Q: The target is a DUF503 domain-containing protein from Bacteria division WOR-3: MSVGLLLLDCFVNQSRSLKDKRRIIKSMTERLRRNFNIAICEVEYQNQWQRARLAIVLVNTRWSMAQRTISRILGFFERDRRIELLNAETQKLY

The starting binder is a nanobody: EVQLVESGGGVVQPGGSLRLSCAASGFTISYFALYWYRQAAGIERELIASIMRKGAKLYVDSVKGRFTISRDNSENTMYLQMNSLRAEDTGLYYCTAIQFSKDGFDEKGDIEYWGQGTLVTVSS

In silico complex, binder last:
């Protein structure tokens, strides 16, 4: 069993207000929760129109499978035109 | 014929540097996420660095600050610059290219290519 942490710094390039940013982030996080075995929340920049830092925690049977899921999540973010990834970091927690 | 060919491996002393290349033929890397894996003797192959289609980079803790992944889509080639090499970096280094399925959730729709590996030995 492995537990992973994925930290993402995002630029929400089509946001024109805090309400826009929150709608876009909520849309993305709901799609991720529906399709991946993860927990996710915004952990920084909650009051900024175009920035968000997201924390994602995931569990899998092996670390190699967790890494594959992380890669797929990153691919998912890259396909979304409303969001640009500025930085991504992982940590094996367990 | 689809190929990924690693090069640049060799023997180096601790603290030294190497630059690995991964040249693709038979497909263009521009639509692919690219990865470096390494495998030490007797150990499961591990992912050490990735660079996504649009350039987002990810490193495992053991190589962060020492290794730099990059891609040159015009040359159809990925690179790994390895600095401050340690004995524990010894292993067979593989490059991988993955184009995720259209919806992003169906692994059966992924396209995945692997290279044959290039050997890196760090010893004094």
């Amino acid at each position: 069993m492995s537990v992973g942490l994925l930290l993402l710094d995002c630029f929400v390039n089509q946001s024109r207000s805090l309400k826009d940013k929150r709608r876009i982030i909520k849309s993305m996080t709901e799609r991720l929760r529906r399709n991946f075995n993860i927990a996710i929340c915004e952990v920084e920049y909650q009051n900024q129109w175009q920035r968000a830092r997201l924390a994602i925690v995931l569990v899998n049977t092996r670390w190699s499978m967790a890494q594959r899921t992380i890669s797929r999540i990153l691919g998912f973010f890259e396909r979304d035109r409303r969001i640009e990834l500025l930085n991504a970091e992982t940590q094996k927690l367990y | 014929e689809v190929q990924l060919v690693e090069s640049g491996g060799g023997v180096v002393q601790p603290g030294g540097s190497l630059r690995l290349s991964c040249a693709a033929s038979g497909f263009t890397i521009s639509y692919f996420a690219l990865y470096w894996y390494r495998q030490a003797a007797g150990i499961e192959r591990e992912l050490i660095a990735s660079i996504m289609r649009k350039g987002a980079k990810l490193y495992v803790d053991s190589v962060k600050g020492r290794f730099t992944i990059s891609r040159d889509n015009s040359e159809n080639t990925m690179y790994l610059q390895m600095n401050s090499l340690r004995a524990e970096d010894t292993g067979l280094y593989y490059c991988t290219a993955i184009q995720f399925s259209k919806d992003g959730f169906d692994e059966k729709g992924d396209i995945e290519y692997w290279g044959q590996g290039t050997l890196v030995t760090v010893s004094s």

With each chain numbered sequentially, not by an antibody scheme, how does the binder sit?

A: Its CDR2 lies against target L74 and E78 on a helix and against the neighbouring strand. In CDR3, F100 and F105 pack against the helical face, while D110 and E112 pair with target arginines. Binder Y35 touches target S71, and the framework reaches target S64 and Q67. Structures and effects alike are computational: a prediction, not an assay, decides each outcome.

Q: What does the binder mutant R53->N/D110->T do to the strength of the complex?

A: It is predicted to weaken it, so the start remains the baseline. N53 keeps the backbone hydrogen bond to target E78, but T110 loses the salt bridges to target R68 and R72. The missing negative charge is the likelier cause, though neither change is isolated.

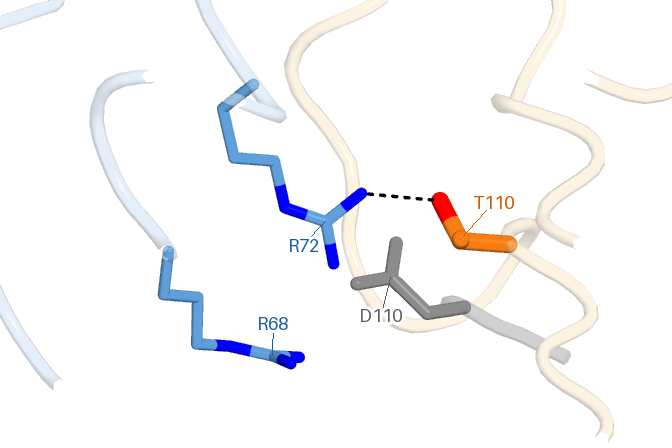
D110->T beside target R68 and R72, with the old side chain gray, the new one orange and target residues blue. Here and below, any dashes link polar atoms that lie close in one sampled model; the text goes by what most predictions agree on, which may be fewer bonds.

Q: Is R53->T bad news for binding?

A: Neither good nor bad in the prediction, and the baseline stays. Threonine adds packing and a side-chain hydrogen bond to target E78, but binder K54 lets go of that glutamate, so gain and loss may cancel.

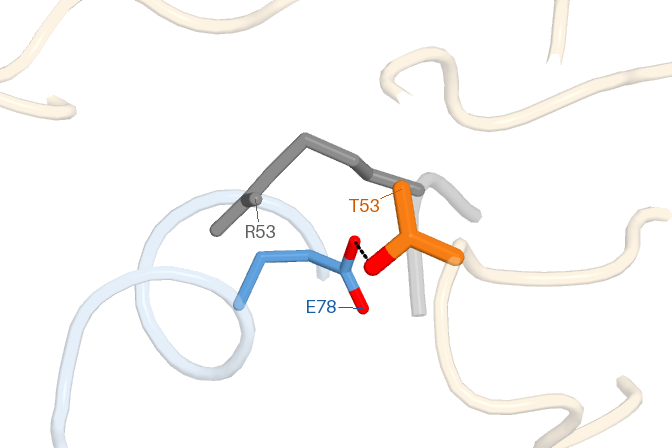
R53->T beside target E78.

Q: How does F105->G look for binding?

A: Unremarkable, with predicted binding about level, so it is not kept. Glycine only grazes the target patch where the ring meets N35, F36 and F76. New backbone hydrogen bonds from binder D103 and D106 to target R72 may compensate.

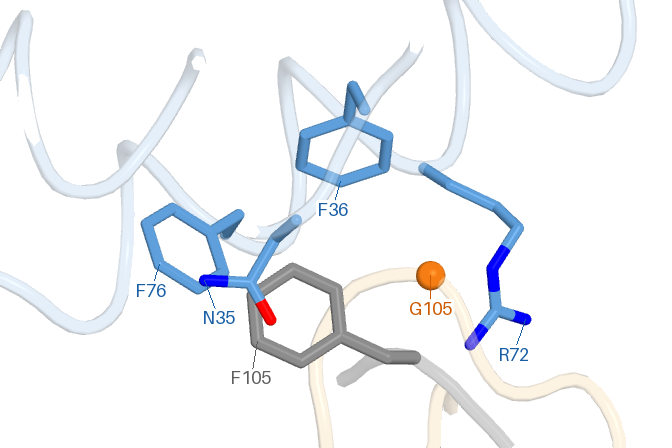
F105->G with target N35, F36, R72 and F76.

Q: Is binding better after L58->I/F100->L, or not?

A: No, it is predicted to be worse. I58 still touches target L74 and A88 but no longer E89 or T90. L100 shifts from target S71 toward F76 and R79, and binder G104 loses its bond to target R72. Either reshaped side chain could be responsible.

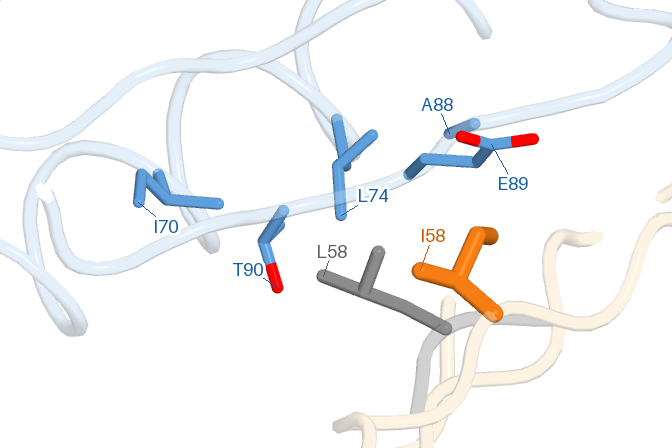
L58->I with target I70, L74, A88, E89 and T90.

Q: What would you anticipate from K54->R/G104->P?

A: A predicted improvement, and this mutant becomes the baseline. R54 holds target E78 as lysine does. P104 trades a backbone hydrogen bond to target R72 for packing against N35, F36 and R72, and may stiffen the loop. Binder K57 and Y59 also pair backbone to backbone with target A88 and T90. Neither change can take the credit alone.

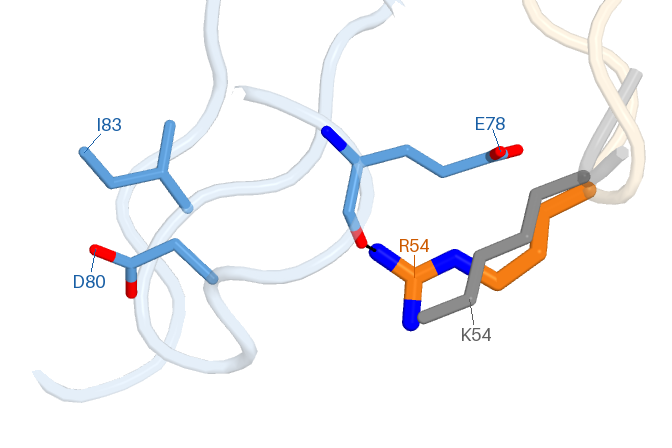
K54->R with target E78, D80 and I83.

Q: What does Y35->S/L58->W do to the strength of the complex?

A: Nothing notable in the prediction, so the baseline stands. The small serine leaves target S71, while tryptophan keeps leucine's contacts and reaches target Q67 and I70 too. That broader packing may offset the losses, which include binder K57's bond to the target strand.

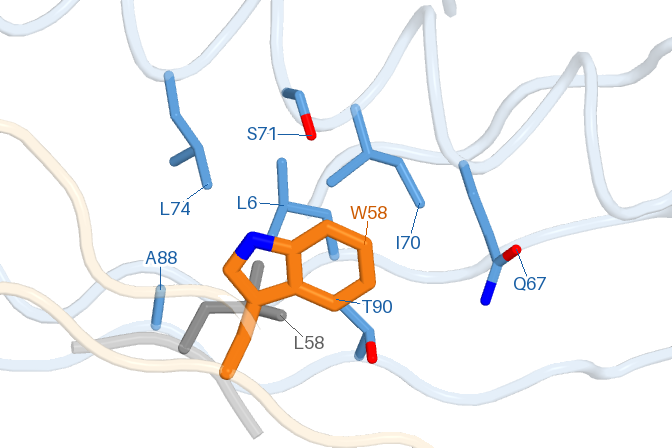
L58->W among target residues including Q67, I70, L74, A88 and T90.

Q: Is K57->W/L58->Q/P104->E bad news for binding?

A: Yes, predicted binding falls despite new contacts. W57 rests against target N87, Q58 hydrogen-bonds to target T90, and E104 forms a salt bridge with target R31. Possible costs are the missing proline, a polar side chain against target L74, and binder D110's lost bridge to target R68.

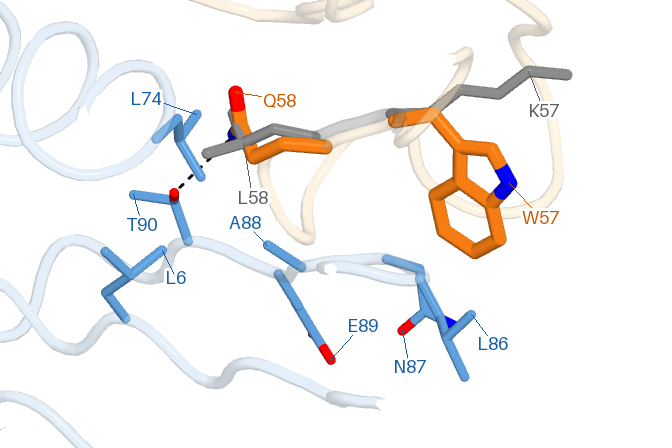
K57->W/L58->Q with target residues including L74, N87, A88 and T90.

Q: How does E112->A look for binding?

A: Poor; modelled binding deteriorates. Alanine cannot replace the salt bridge to target R68, and binder F100 and S101 lose backbone hydrogen bonds to target R79. As a lone change, it suggests that an acid facing that R68 matters.

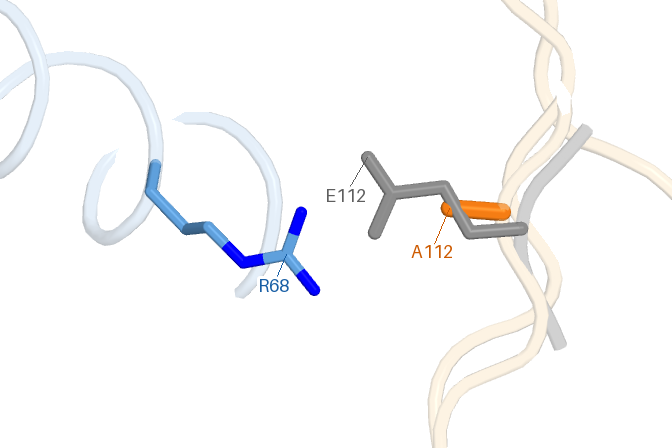
E112->A beside target R68.

Q: Is binding better after F100->M/D110->G, or not?

A: No, it is predicted to be far worse. M100 loses the ring's contact with target S71. G110 gives up the bridges to target R68 and R72, and binder E112's bridge goes too. Losing this charge pairing plausibly explains part of the drop.

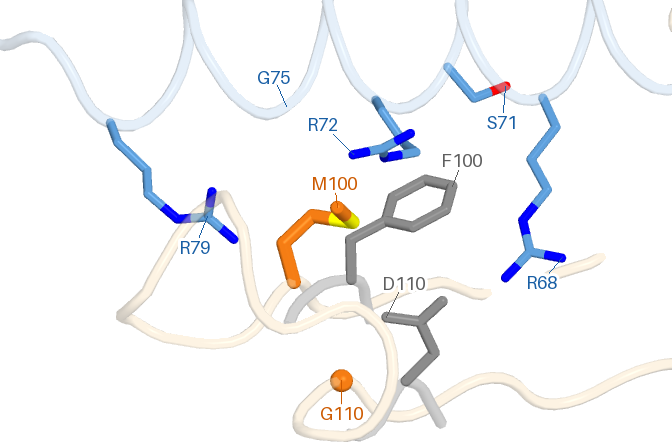
F100->M/D110->G with target R68, S71, R72, G75 and R79.

Q: What would you anticipate from R54->I/K57->Q/P104->N?

A: A steep predicted decline. I54 loses arginine's hydrogen bonds to target E78, and neither Q57 nor N104 keeps a lasting contact. The backbone pairing with target A88 and T90 disappears, so the damage appears spread across both loops.

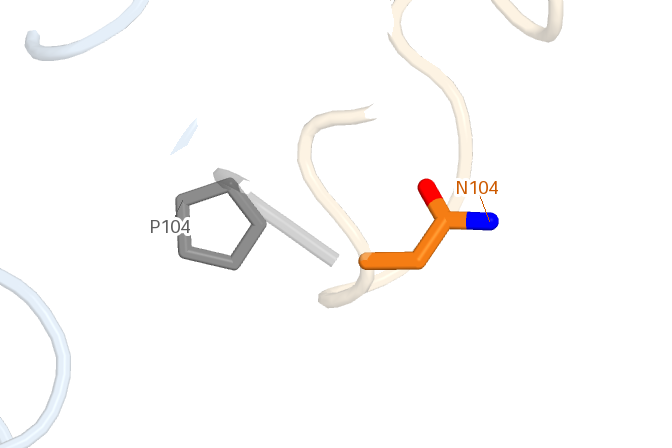
P104->N, with the old binder laid onto the new pose and no target residue near enough to draw.

Q: What does L58->I/I98->D/F100->M do to the strength of the complex?

A: It weakens it greatly in the prediction. D98 gains a salt bridge to target R68 and I58 keeps leucine's partners, but M100 leaves target S71, and binder K57, Y59 and V60 lose their hold on the target strand. An extra charge pair apparently cannot make up for that.

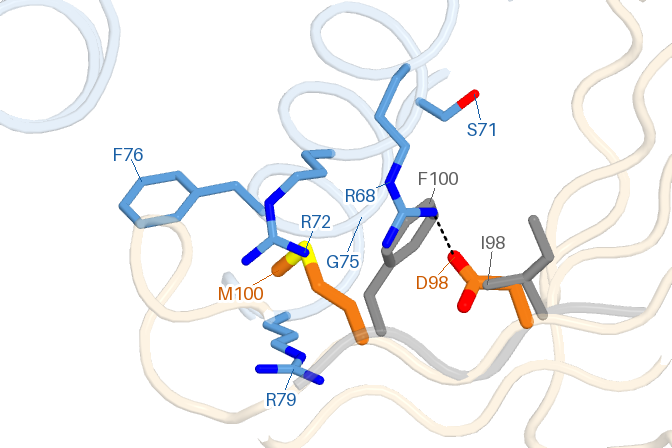
I98->D/F100->M with target residues including R68, S71, R72 and R79.

Q: Is M52->L/A56->G/F100->Y bad news for binding?

A: No, the prediction is good news, and this becomes the baseline. Y100 keeps an aromatic ring, lying against target G75, E78 and R79, and adds a hydroxyl and hydrogen bonds to target S71. L52 touches target E78 and L85 as well as L74, perhaps covering for G56, which now only brushes that L85. Binder Y35 also gains a hydrogen bond to target S71. The changes' separate shares are unknown.

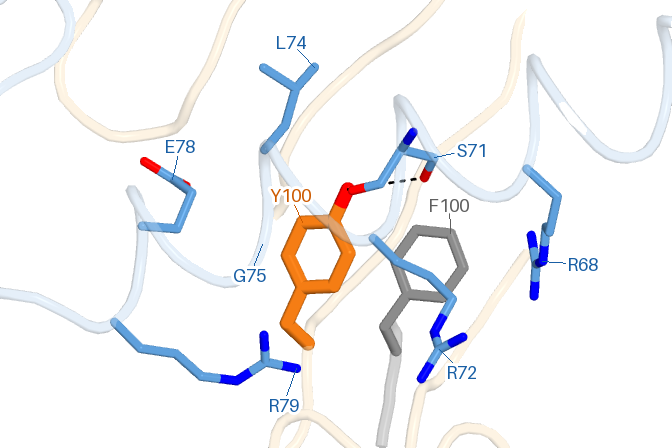
F100->Y with target residues including S71, G75, E78 and R79.

Q: How does Y59->R look for binding?

A: Poor; predicted binding deteriorates. Arginine keeps the backbone pairing with target A88 and T90 and even adds a salt bridge to E89. Binder Y35 loses packing against target S71 and L74, but the contacts give no clear explanation.

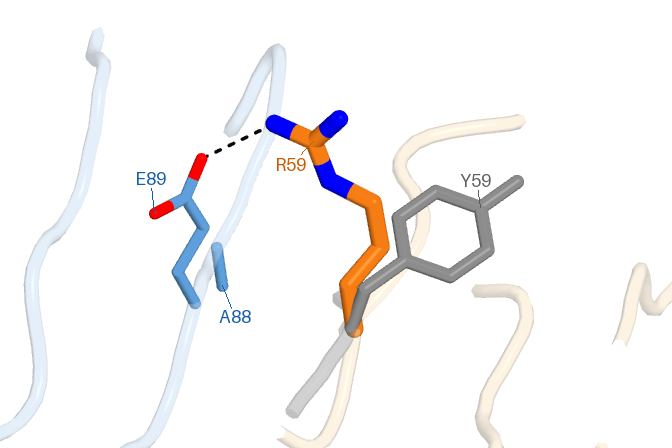
Y59->R beside target A88 and E89.

Q: Is binding better after R53->S, or not?

A: Better, yes, as modelled, and serine joins the baseline. Arginine's packing and salt bridge with target E78 give way to a side-chain hydrogen bond, while the backbone bond persists. Binder A33 now touches that glutamate and binder R54 bonds to its backbone, so the smaller residue may let its neighbours settle around it.

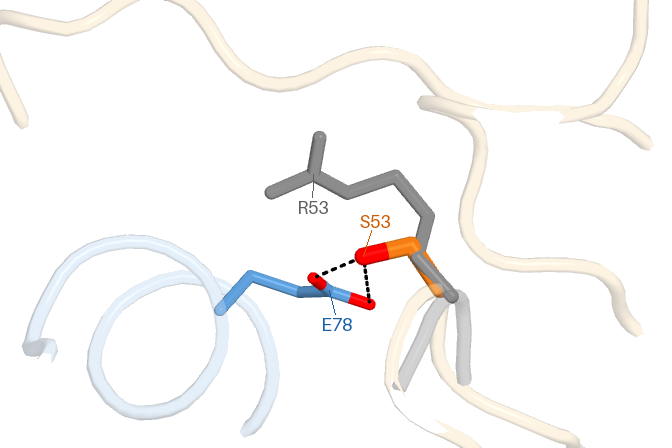
R53->S beside target E78.

Q: What would you anticipate from L52->H/R54->H/K57->Q?

A: A large predicted decline. In the baseline, L52 packs against target L74, E78 and L85, R54 bonds to the target backbone at F77, E78 and D80, and K57 pairs with target A88. The mutant cannot be placed reliably, so which of these fails is unknown.

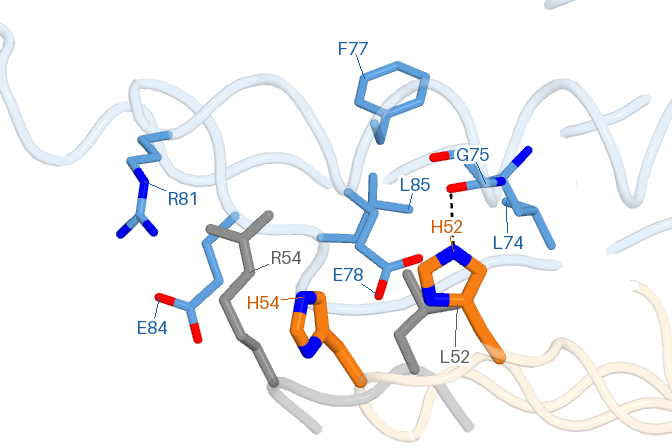
L52->H/R54->H with target residues including L74, F77, E78 and L85.

Q: What does K102->A/K108->D do to the strength of the complex?

A: Nothing notable is predicted, and the baseline stays. Binder position 102 only skims target R79 either way, and 108 has no stable partner before or after, which probably explains the tolerance.

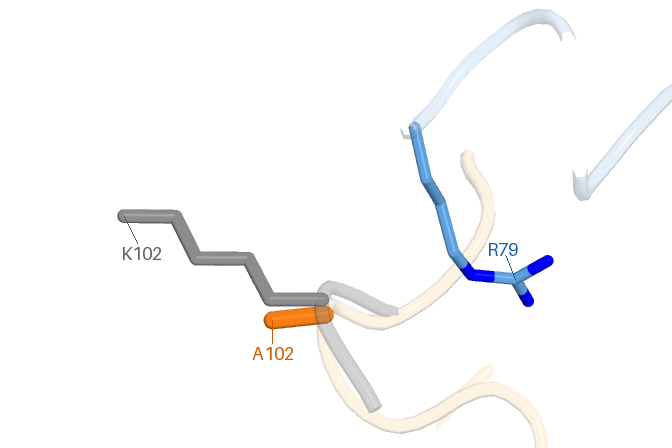
K102->A beside target R79.

Q: Is A33->N/R54->Y bad news for binding?

A: Yes, very bad news in the prediction, with a pose too uncertain to read contacts from. Tyrosine cannot offer the target backbone arginine's spread of hydrogen-bond donors, and asparagine might crowd target E78 where alanine fits, but both reasons are conjecture.

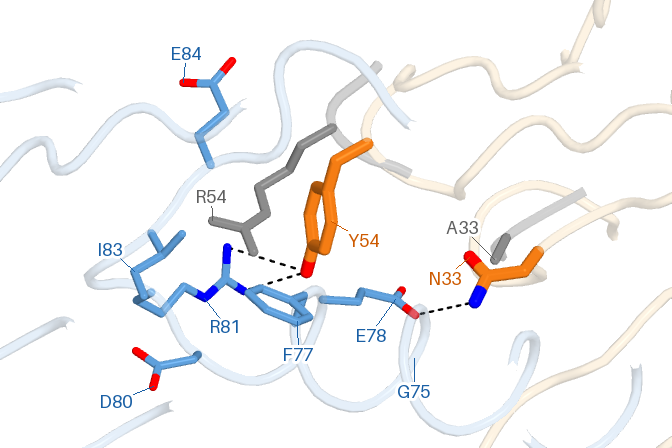
A33->N/R54->Y with target residues including F77, E78 and D80.

Q: How does L52->N look for binding?

A: Very poor; computed binding deteriorates sharply. Asparagine leaves target L74 and scarcely reaches E78 and L85. Binder A33 and Y35 also lose contacts with target E78 and S71, respectively. This lone change suggests that a hydrophobic side chain here seats the surrounding interface.

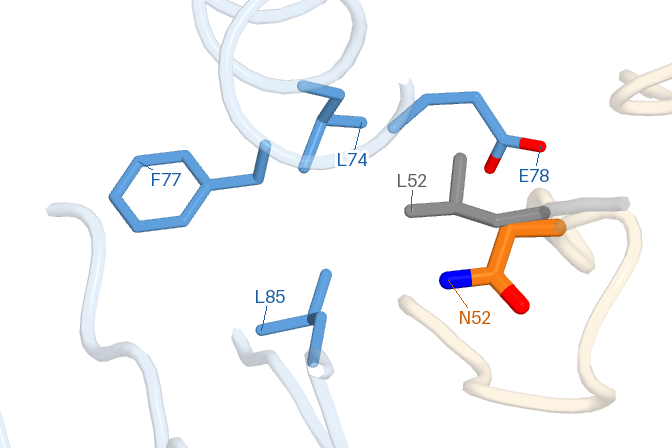
L52->N with target L74, F77, E78 and L85.

Q: Is binding better after S53->T/Y100->V/F105->L, or not?

A: No, it is predicted to be much worse. T53 keeps serine's bonds to target E78, and L105 retains only a faint touch on target N35. V100 packs against target G75 alone, with no hydrogen bonds to S71. Losing tyrosine is the likeliest cause, since threonine at 53 and glycine at 105 are each tolerated in the starting design.

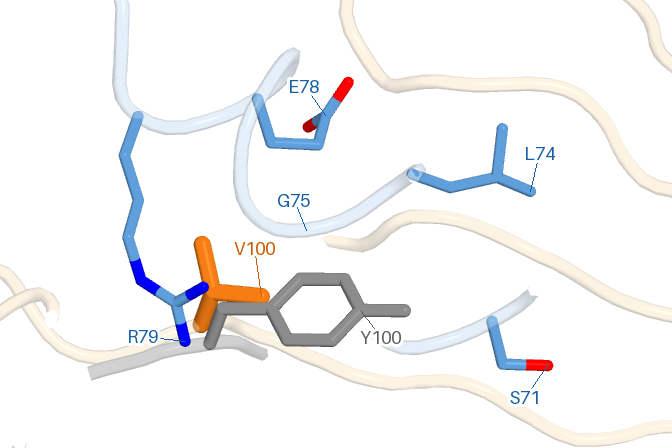
Y100->V with target S71, L74, G75, E78 and R79.

Q: Which design comes out best overall?

A: The one carrying M52->L/R53->S/K54->R/A56->G/F100->Y/G104->P, with a confidently modelled interface and far better predicted binding than the start: EVQLVESGGGVVQPGGSLRLSCAASGFTISYFALYWYRQAAGIERELIASILSRGGKLYVDSVKGRFTISRDNSENTMYLQMNSLRAEDTGLYYCTAIQYSKDPFDEKGDIEYWGQGTLVTVSS

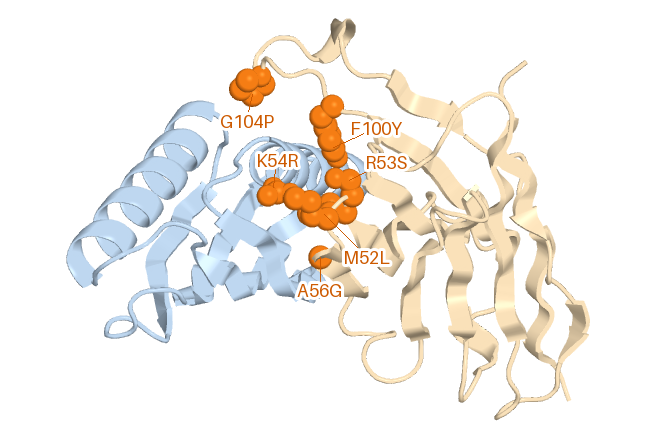
The whole final complex, with the target pale blue, the binder pale orange and side chains that differ from the start as orange spheres.

Q: What does this target want from a binder?

A: The predictions favor a close fit around target E78: hydrophobic leucine at binder 52 reaching target L74 and L85, a small hydrogen-bonding serine at 53, and arginine at 54 donating to the target backbone. They favor tyrosine at binder 100, bonding to target S71 alongside binder Y35, and proline at 104. Acids at binder 110 and 112 suit the target's arginines, pairing with R79 and R68 in the best design, while binder 57 to 61 runs along the target strand through backbone hydrogen bonds. Single changes support the choices at 52, 53 and 112; those at 54, 100, 104 and 110 rest on combined mutants.

They disfavor a polar residue at binder 52, arginine at 59 and removal of those acids. Every mutant with a nonaromatic residue at 100, or without a long basic side chain at 54, also fares worse. An added salt bridge is no guarantee of better predicted binding, so the packing and hydrogen bonds around it deserve equal attention.